# Designing an antibody against the exonuclease VII small subunit

The target is the small subunit of exodeoxyribonuclease 7 from Bacillota, part of an enzyme that degrades single-stranded DNA. The site is a largely helical, glutamate-rich surface, together with the nearby N-terminal tail.

Target sequence: MKKGMTFEESIARLEEIVAALDEEALSLEEGLKLYEEGVKLADACGKTLENARLKLETLSPQAQQPADGQKE

Starting antibody Fv: VH: QVQLVQSGGGVVQPGRSLKLSCLASGYKFTSYAMNWVKQRPGRGLEWIGRIAPLSGITHYNQDFKDRFTISRDKSKNTLYLQMNSLRPEDTAVYYCARLSIRSLSDWGQGTLVTVSS VL: DIQMTQSPSTLSASVGDRVTITCKASENIDDDLSWYQQKPGKAPKLLIYGASKLQTGVPSRFSGSGSGTDFTLTISSLQPDDFATYYCGQYDPLSWTFGQGTKVEVK

Predicted complex (target, then binder):
Amino acid sequence: MKKGMTFEESIARLEEIVAALDEEALSLEEGLKLYEEGVKLADACGKTLENARLKLETLSPQAQQPADGQKE
Amino acid sequence: QVQLVQSGGGVVQPGRSLKLSCLASGYKFTSYAMNWVKQRPGRGLEWIGRIAPLSGITHYNQDFKDRFTISRDKSKNTLYLQMNSLRPEDTAVYYCARLSIRSLSDWGQGTLVTVSS
Amino acid sequence: DIQMTQSPSTLSASVGDRVTITCKASENIDDDLSWYQQKPGKAPKLLIYGASKLQTGVPSRFSGSGSGTDFTLTISSLQPDDFATYYCGQYDPLSWTFGQGTKVEVK
Repeated sequence: MKKGMTFEESIARLEEIVAALDEEALSLEEGLKLYEEGVKLADACGKTLENARLKLETLSPQAQQPADGQKE
Repeated sequence: QVQLVQSGGGVVQPGRSLKLSCLASGYKFTSYAMNWVKQRPGRGLEWIGRIAPLSGITHYNQDFKDRFTISRDKSKNTLYLQMNSLRPEDTAVYYCARLSIRSLSDWGQGTLVTVSS
Repeated sequence: DIQMTQSPSTLSASVGDRVTITCKASENIDDDLSWYQQKPGKAPKLLIYGASKLQTGVPSRFSGSGSGTDFTLTISSLQPDDFATYYCGQYDPLSWTFGQGTKVEVK
């Protein structure tokens, strides 16, 4: 896993891995190596998205109001 | 069978622009990163950059990023290299190449670009 | 940036010789190394990927070995068709770095 990859770069690499796993005649060893890399990238992307979501919630908590009881 | 057929080269004057094409067939174009590689006469291989054809996300060798742009047309299965402000040191054969697993498994035939007065 | 250094730059050999070309990476690249053959006027051709895996259609006299920083391409018995220039290439998921090339020529 290359250090310092951006979210966009990670997605581009995931696209390459998915294509290789889906379309190439791979040995078991090659497939497992790509699968392991893909899982790590997907986990990192998920964590990046969750951190971004949490940061957005802390910046604008007052903009999220419940709709409960306002339209009866 | 994967085929990459290149076109668009020629002789141009310094300061001019040129757009190279690479027509892909025999595989799903949007599934594989595509690359451009430069080779000056009698010299080695120099990577220019890559594009993920589905998203269009690019990454460049720093030496080329300000004058060269990689693009593609998904509907035509065609990769492009736009070269601006051409200099005599840009005289080279330019190859397109497809990234397979972790290697450049398929190469176009090369396109000669000559930049001279 | 990772640098790839090939040696020798030029190698003189006869048909039947065992030819060995080395490639050194400036830092650990695991097995993300491939070898390419190029004849004059032709595009490079992939020979070896993953440091040691033989590409389909490549004669078995070609083999690759190594991992980490030190890699070797071996031609077990040189044939007339094998006089060419050989490049190692390192894959970084976003980029490529090539060695400067090794020309294998007739002794």

H: and L: mark the antibody's heavy and light chains, and unprefixed residues belong to the target. Numbering is sequential along each chain. All structures and binding changes here are computed predictions, not experimental observations. Each variant is built on the running best and compared with it.

## 1. H:Ala52Leu + H:Leu54Ile + H:Ser100Arg

H:Ala52 grazes Ala12, H:Leu54 grazes Glu15, and H:Ser100 hydrogen-bonds to Glu24. Is any binding penalty predicted from these mutations?

None; it's a bonus, and this becomes the running best. The pose shifts: H:Leu52 packs against Glu15, H:Ile54 brushes Ala19, and H:Arg100 forms a salt bridge with Glu30. H:Lys28 also pairs with Asp22, while H:Ser31 trades Glu23 for the backbone of Ala19 and Ala20. Added positive charge probably suits this acidic surface, though no mutation is isolated.

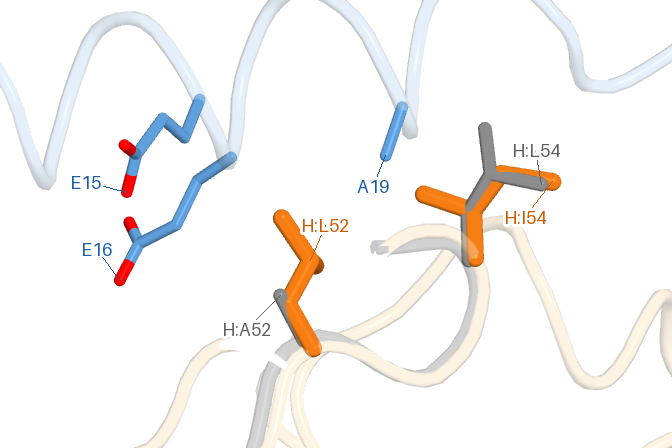
H:Ala52Leu and H:Leu54Ile near Glu15, Glu16 and Ala19, with the old binder laid onto the new pose, old side chains gray, new ones orange and target residues blue. These views use one predicted model apiece and draw its polar contacts as dashes; the text counts only contacts that most of the models share.

## 2. H:Ile101Leu + H:Arg102Lys

H:Ile101 has no steady contact. H:Arg102 pairs with Glu37 and rests against Met1 and the like-charged Arg13. Is this pair harmful or helpful to the modelled complex?

Helpful, and both mutations carry forward. H:Leu101 packs against Glu30, and H:Lys102 keeps the Glu37 bridge, although light-chain hydrogen bonds to the tail disappear. The new packing may help, or lysine may sit more easily beside Arg13.

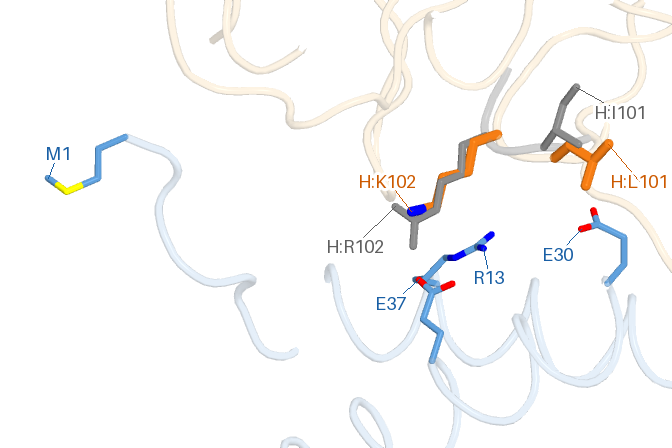
H:Arg102Lys and H:Ile101Leu with Met1, Arg13, Glu30 and Glu37.

## 3. H:Tyr27His + H:Ser31Tyr + L:Leu94Phe

H:Tyr27 skims Glu23, H:Ser31 bonds to the Ala19 and Ala20 backbone, and L:Leu94 lies against Glu8 and Glu9. What do these mutations do to predicted affinity?

They lower it. H:His27 makes no steady contact, H:Tyr31 gives up Ala19 to pack against Asp22 and Glu23, and L:Phe94 adds Ala12. The H:Lys28–Asp22 and H:Arg50–Glu16 salt bridges vanish, so the new rings may displace polar contacts.

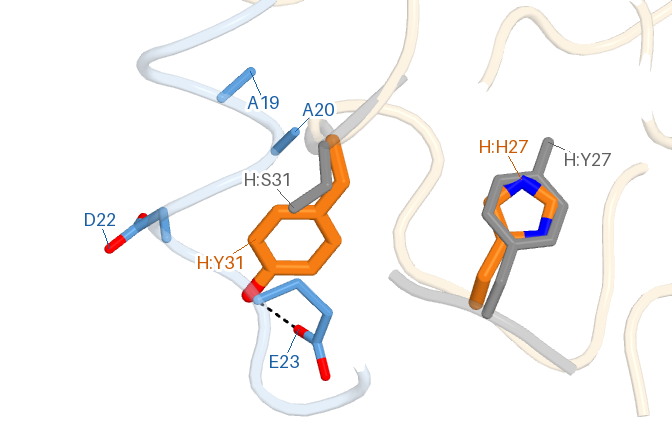
H:Ser31Tyr and H:Tyr27His with Ala19, Ala20, Asp22 and Glu23.

## 4. H:Ser31Leu + L:Asp92His + L:Pro93Arg

H:Ser31 holds the target backbone, L:Asp92 sits near the like-charged Glu9, and L:Pro93 packs against Glu9 and Arg13. Does the model see a binding penalty here?

Yes, a large one. The pose shifts, H:Leu31 swaps the backbone bonds for packing against Asp22, L:His92 has no steady partner, and L:Arg93 only grazes Lys2 and Lys3. Losing serine's hydroxyl and proline's rigidity may unsettle both ends of the interface.

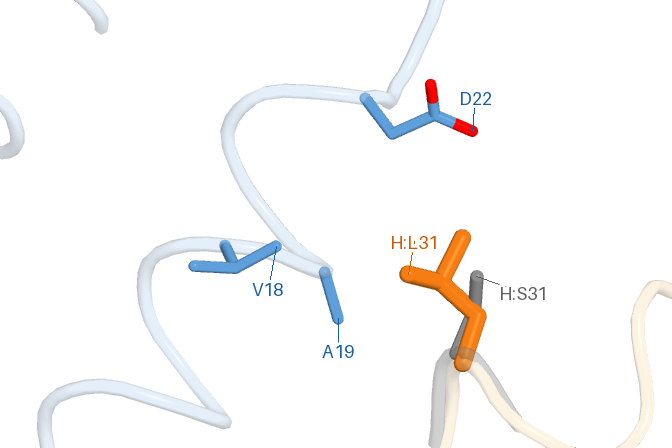
H:Ser31Leu with Val18, Ala19 and Asp22, the old binder laid onto the new pose.

## 5. H:Lys28Ile

H:Lys28, in the first heavy-chain loop, forms a salt bridge with Asp22. Is isoleucine predicted to harm or help the complex?

It is very harmful. H:Ile28 finds no steady partner, and H:Ser31 loses its bond to Ala20. This lone mutation suggests that lysine's charge and reach anchor the loop.

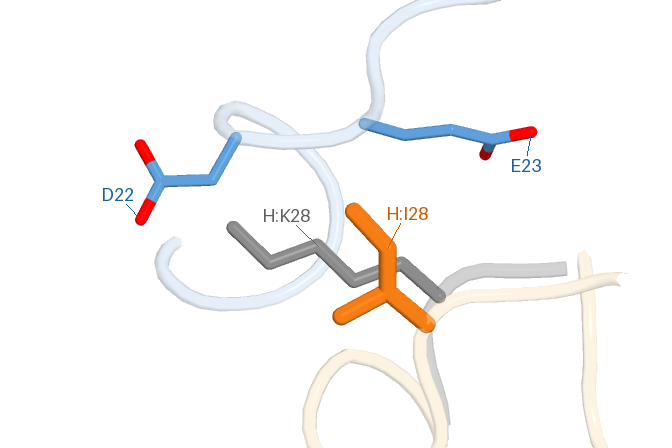
H:Lys28Ile with Asp22 and Glu23.

## 6. H:Arg50Ile + L:Ile29Ser

H:Arg50 pairs with Glu16, and L:Ile29 just reaches Lys2. What happens to computed affinity?

It falls sharply. H:Ile50 only brushes Glu16, L:Ser29 still skims Lys2, and the H:Ser31–Ala20 bond breaks. Removing a long, positive side chain facing the acidic helix may contribute, but either mutation could be responsible.

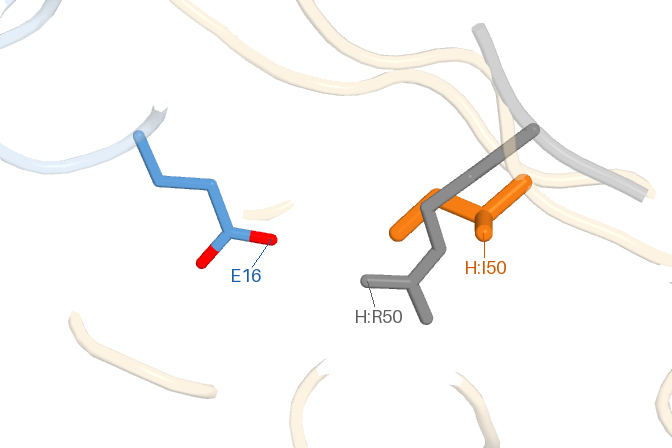
H:Arg50Ile with Glu16.

## 7. L:Leu94Thr

L:Leu94 packs against Glu8 and Glu9. Is any binding penalty expected from threonine?

None, and no bonus either, so the running best stands. L:Thr94 covers the same glutamates, suggesting that a smaller, polar residue suffices. Elsewhere, H:His59 gains a hydrogen bond to Glu8 as the H:Arg50–Glu16 bridge is lost.

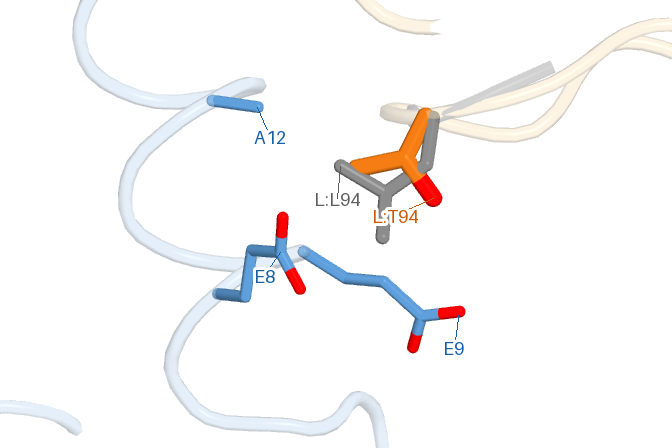
L:Leu94Thr with Glu8, Glu9 and Ala12.

## 8. H:Ile54Tyr + H:Ser55Arg + L:Leu94Arg

H:Ile54 packs against Glu15, Val18 and Ala19, and both it and H:Ser55 hydrogen-bond to Glu15. L:Leu94 rests on Glu8 and Glu9. Are these mutations harmful or helpful in the model?

Severely harmful. No reliable binding arrangement emerges, so new contacts cannot be read. These larger side chains may not fit, however attractive arginine looks beside glutamate.

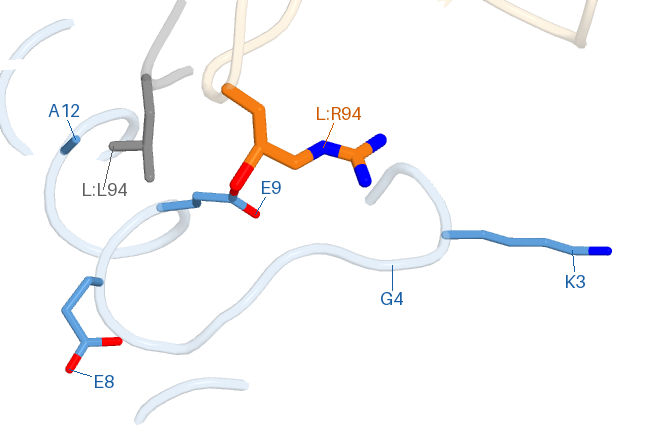
L:Leu94Arg with Glu8, Glu9 and Ala12.

## 9. H:Ser31Asn + H:Pro53Ser + L:Asp32Glu

H:Ser31 bonds to the target backbone, H:Pro53 packs against Glu15 and Ala19, and L:Asp32 pairs with Lys2. What does this trio do to predicted affinity?

It lowers it. H:Asn31 hydrogen-bonds to Asp22 instead, and L:Glu32 keeps Lys2. H:Ser53 bonds to Glu15 through its backbone, but proline's packing is gone and H:Ile54 leaves Ala19. A looser second heavy-chain loop is a plausible cause.

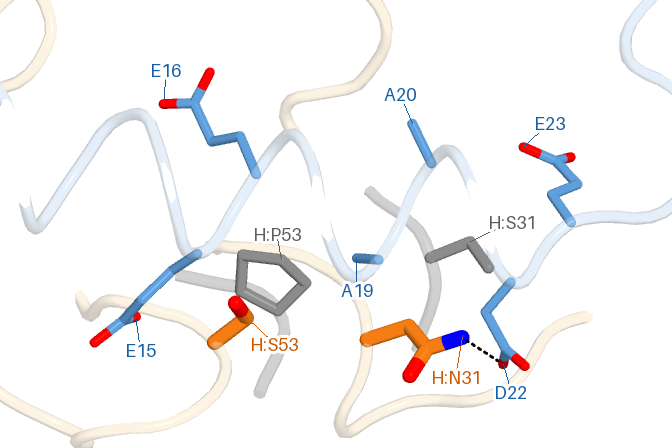
H:Ser31Asn and H:Pro53Ser with Glu15, Ala19, Ala20 and Asp22.

## 10. H:Arg50Gly + H:Leu99Asn

H:Arg50 forms a salt bridge with Glu16, which H:Leu99 touches lightly. Is a binding penalty predicted?

Yes, a heavy one, and the model cannot place the antibody with confidence. Shrinking one side chain and making the other polar may remove support for the binding loops.

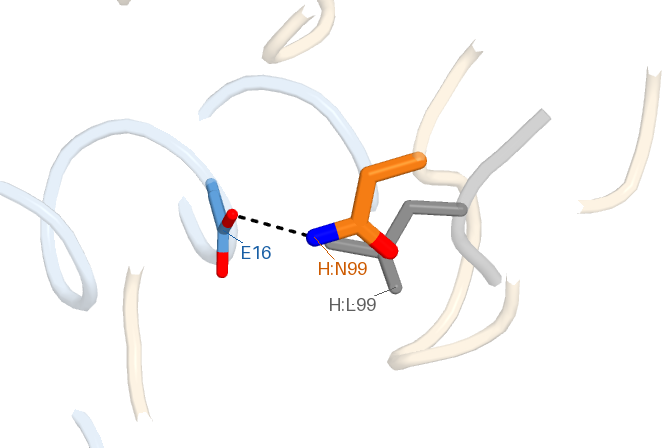
H:Leu99Asn with Glu16.

## 11. H:Ile54Val + H:Ser55Ala + L:Leu94Val

H:Ile54 and H:Ser55 hold Glu15, with the isoleucine also covering Val18 and Ala19. L:Leu94 meets Glu8 and Glu9. Does trimming all three harm or help the modelled complex?

Neither; it is roughly neutral and is not kept. H:Val54 grazes Ala19, H:Ala55 has no steady contact, and L:Val94 retains Glu9. New packing by H:Leu52 on Ala19 and H:Ile57 on Glu15 may compensate.

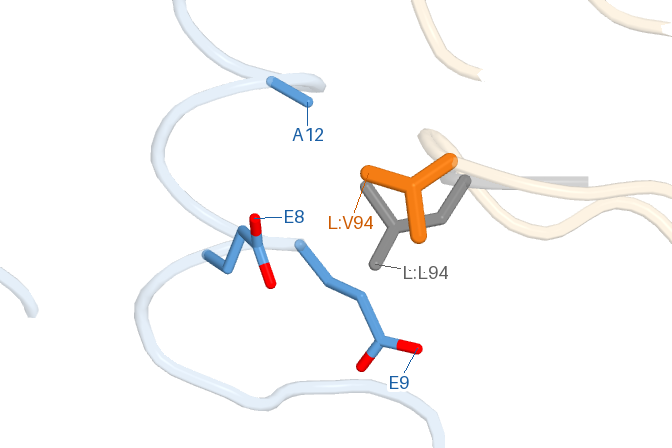
L:Leu94Val with Glu8, Glu9 and Ala12.

## 12. L:Ile29Asp

L:Ile29, in the first light-chain loop, makes only glancing contact with Lys2. What does aspartate do to predicted affinity?

It raises it, giving a new running best. L:Asp29 has no steady contact and the H:Arg50–Glu16 bridge disappears, so the contacts do not explain the gain. Negative charge may suit the lysine-bearing tail from a distance.

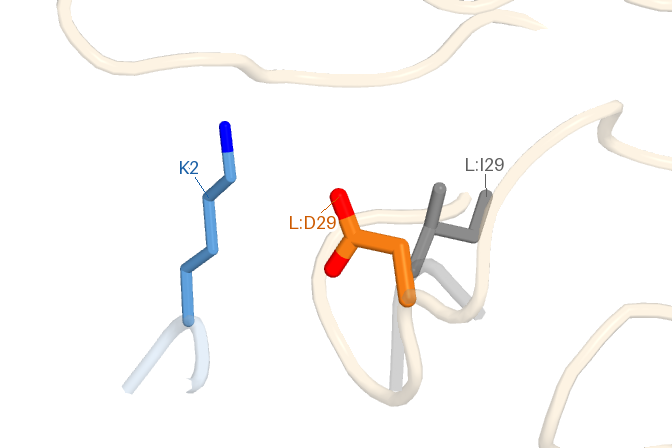
L:Ile29Asp with Lys2.

## 13. H:Arg50Pro + L:Asp92Gln

H:Arg50 now only skims Glu16, while L:Asp92 pairs with Lys2 and lies near Glu9. Is any binding penalty computed for this pair?

Yes, a penalty. Neither new residue makes steady contact. Losing the Lys2 bridge may outweigh any relief from repulsion by Glu9, or proline may distort the strand at H:50.

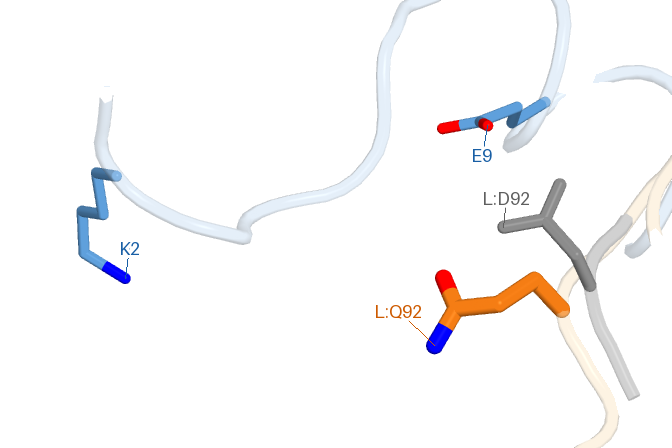
L:Asp92Gln with Lys2 and Glu9.

## 14. L:Pro93Arg

L:Pro93 packs against Met5 and Glu9. Is arginine alone expected to be harmful or helpful?

Harmful. L:Arg93 touches the same residues without gaining a salt bridge, while the L:Tyr91–Glu16 packing and H:Tyr32–Glu23 hydrogen bond are lost. Proline probably holds this loop in a useful shape.

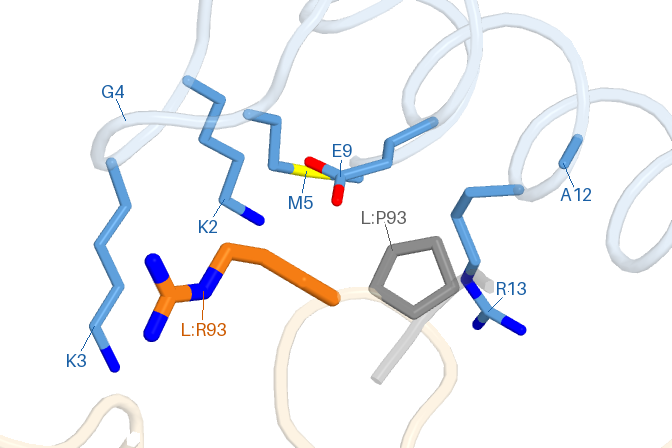
L:Pro93Arg with Lys2, Met5, Glu9 and Arg13.

## 15. H:Ser31Asn + H:Leu104Phe

H:Ser31 bonds to the Ala19 and Ala20 backbone, and H:Leu104 has no steady target contact. What happens to modelled affinity?

It stays about the same, and the running best is retained. H:Asn31 keeps Ala19 and exchanges Ala20 for Asp22, while H:Phe104 still lacks a partner. Another small hydrogen-bonding residue seems tolerable at H:31.

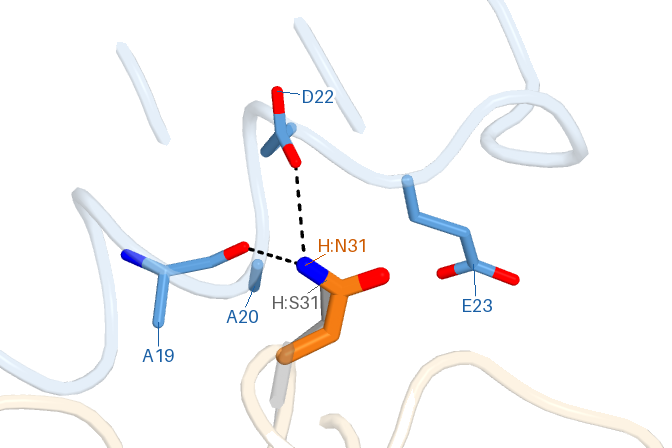
H:Ser31Asn with Ala19, Ala20, Asp22 and Glu23.

## 16. H:Ile54Leu

H:Ile54 bonds to Glu15 through its backbone and packs against Glu15, Val18 and Ala19. Is a binding penalty predicted from restoring the original leucine?

Yes. H:Leu54 has no steady contact, and H:Leu52 and H:Pro53 lose packing too, although the H:Arg50–Glu16 bridge returns. Branching next to the backbone, which isoleucine and valine share, may suit this loop better.

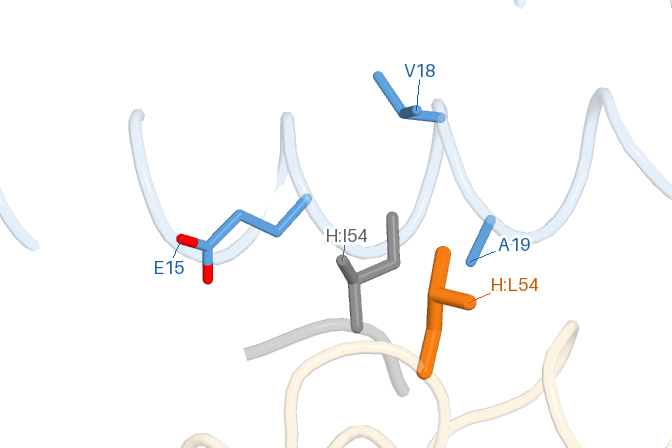
H:Ile54Leu with Glu15, Val18 and Ala19.

## Which design comes out on top?

Variant 12 does, carrying H:Ala52Leu + H:Leu54Ile + H:Ser100Arg + H:Ile101Leu + H:Arg102Lys + L:Ile29Asp. It is predicted to bind far better than the starting antibody, with moderate confidence in the interface.

Final sequence: VH: QVQLVQSGGGVVQPGRSLKLSCLASGYKFTSYAMNWVKQRPGRGLEWIGRILPISGITHYNQDFKDRFTISRDKSKNTLYLQMNSLRPEDTAVYYCARLRLKSLSDWGQGTLVTVSS VL: DIQMTQSPSTLSASVGDRVTITCKASENDDDDLSWYQQKPGKAPKLLIYGASKLQTGVPSRFSGSGSGTDFTLTISSLQPDDFATYYCGQYDPLSWTFGQGTKVEVK

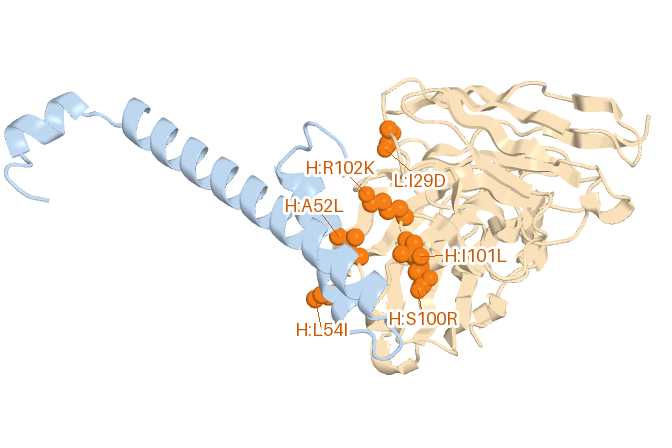
The final complex, with the target pale blue, the binder pale orange and side chains that differ from the start as orange spheres.

## What does this target want from a binder?

The predictions favor positive side chains that reach specific acids: H:Lys28 to Asp22, the best-supported case, plus H:Arg100 to Glu30 and H:Lys102 to Glu37. Near the tail they favor negative charge, with L:Asp92 pairing with Lys2 and L:Asp29 helping without steady contact.

Along the helix, they favor nonpolar packing by H:Leu52, H:Pro53 and H:Ile54 across Ala12, Glu15, Val18 and Ala19. A small polar residue at H:31 suits the target backbone, while H:Tyr32 and L:Tyr91 hydrogen-bond to Glu23 and Glu16. Proline is preferred over arginine at L:93, and L:94 accepts leucine, threonine or perhaps valine.

The clearest things to avoid are isoleucine at H:28, leucine at H:54 and arginine at L:93. Large residues at H:31, H:55 or L:94 and replacements of H:Arg50 also accompany poorer predictions, but only in combinations, and the H:Arg50–Glu16 bridge itself appears dispensable.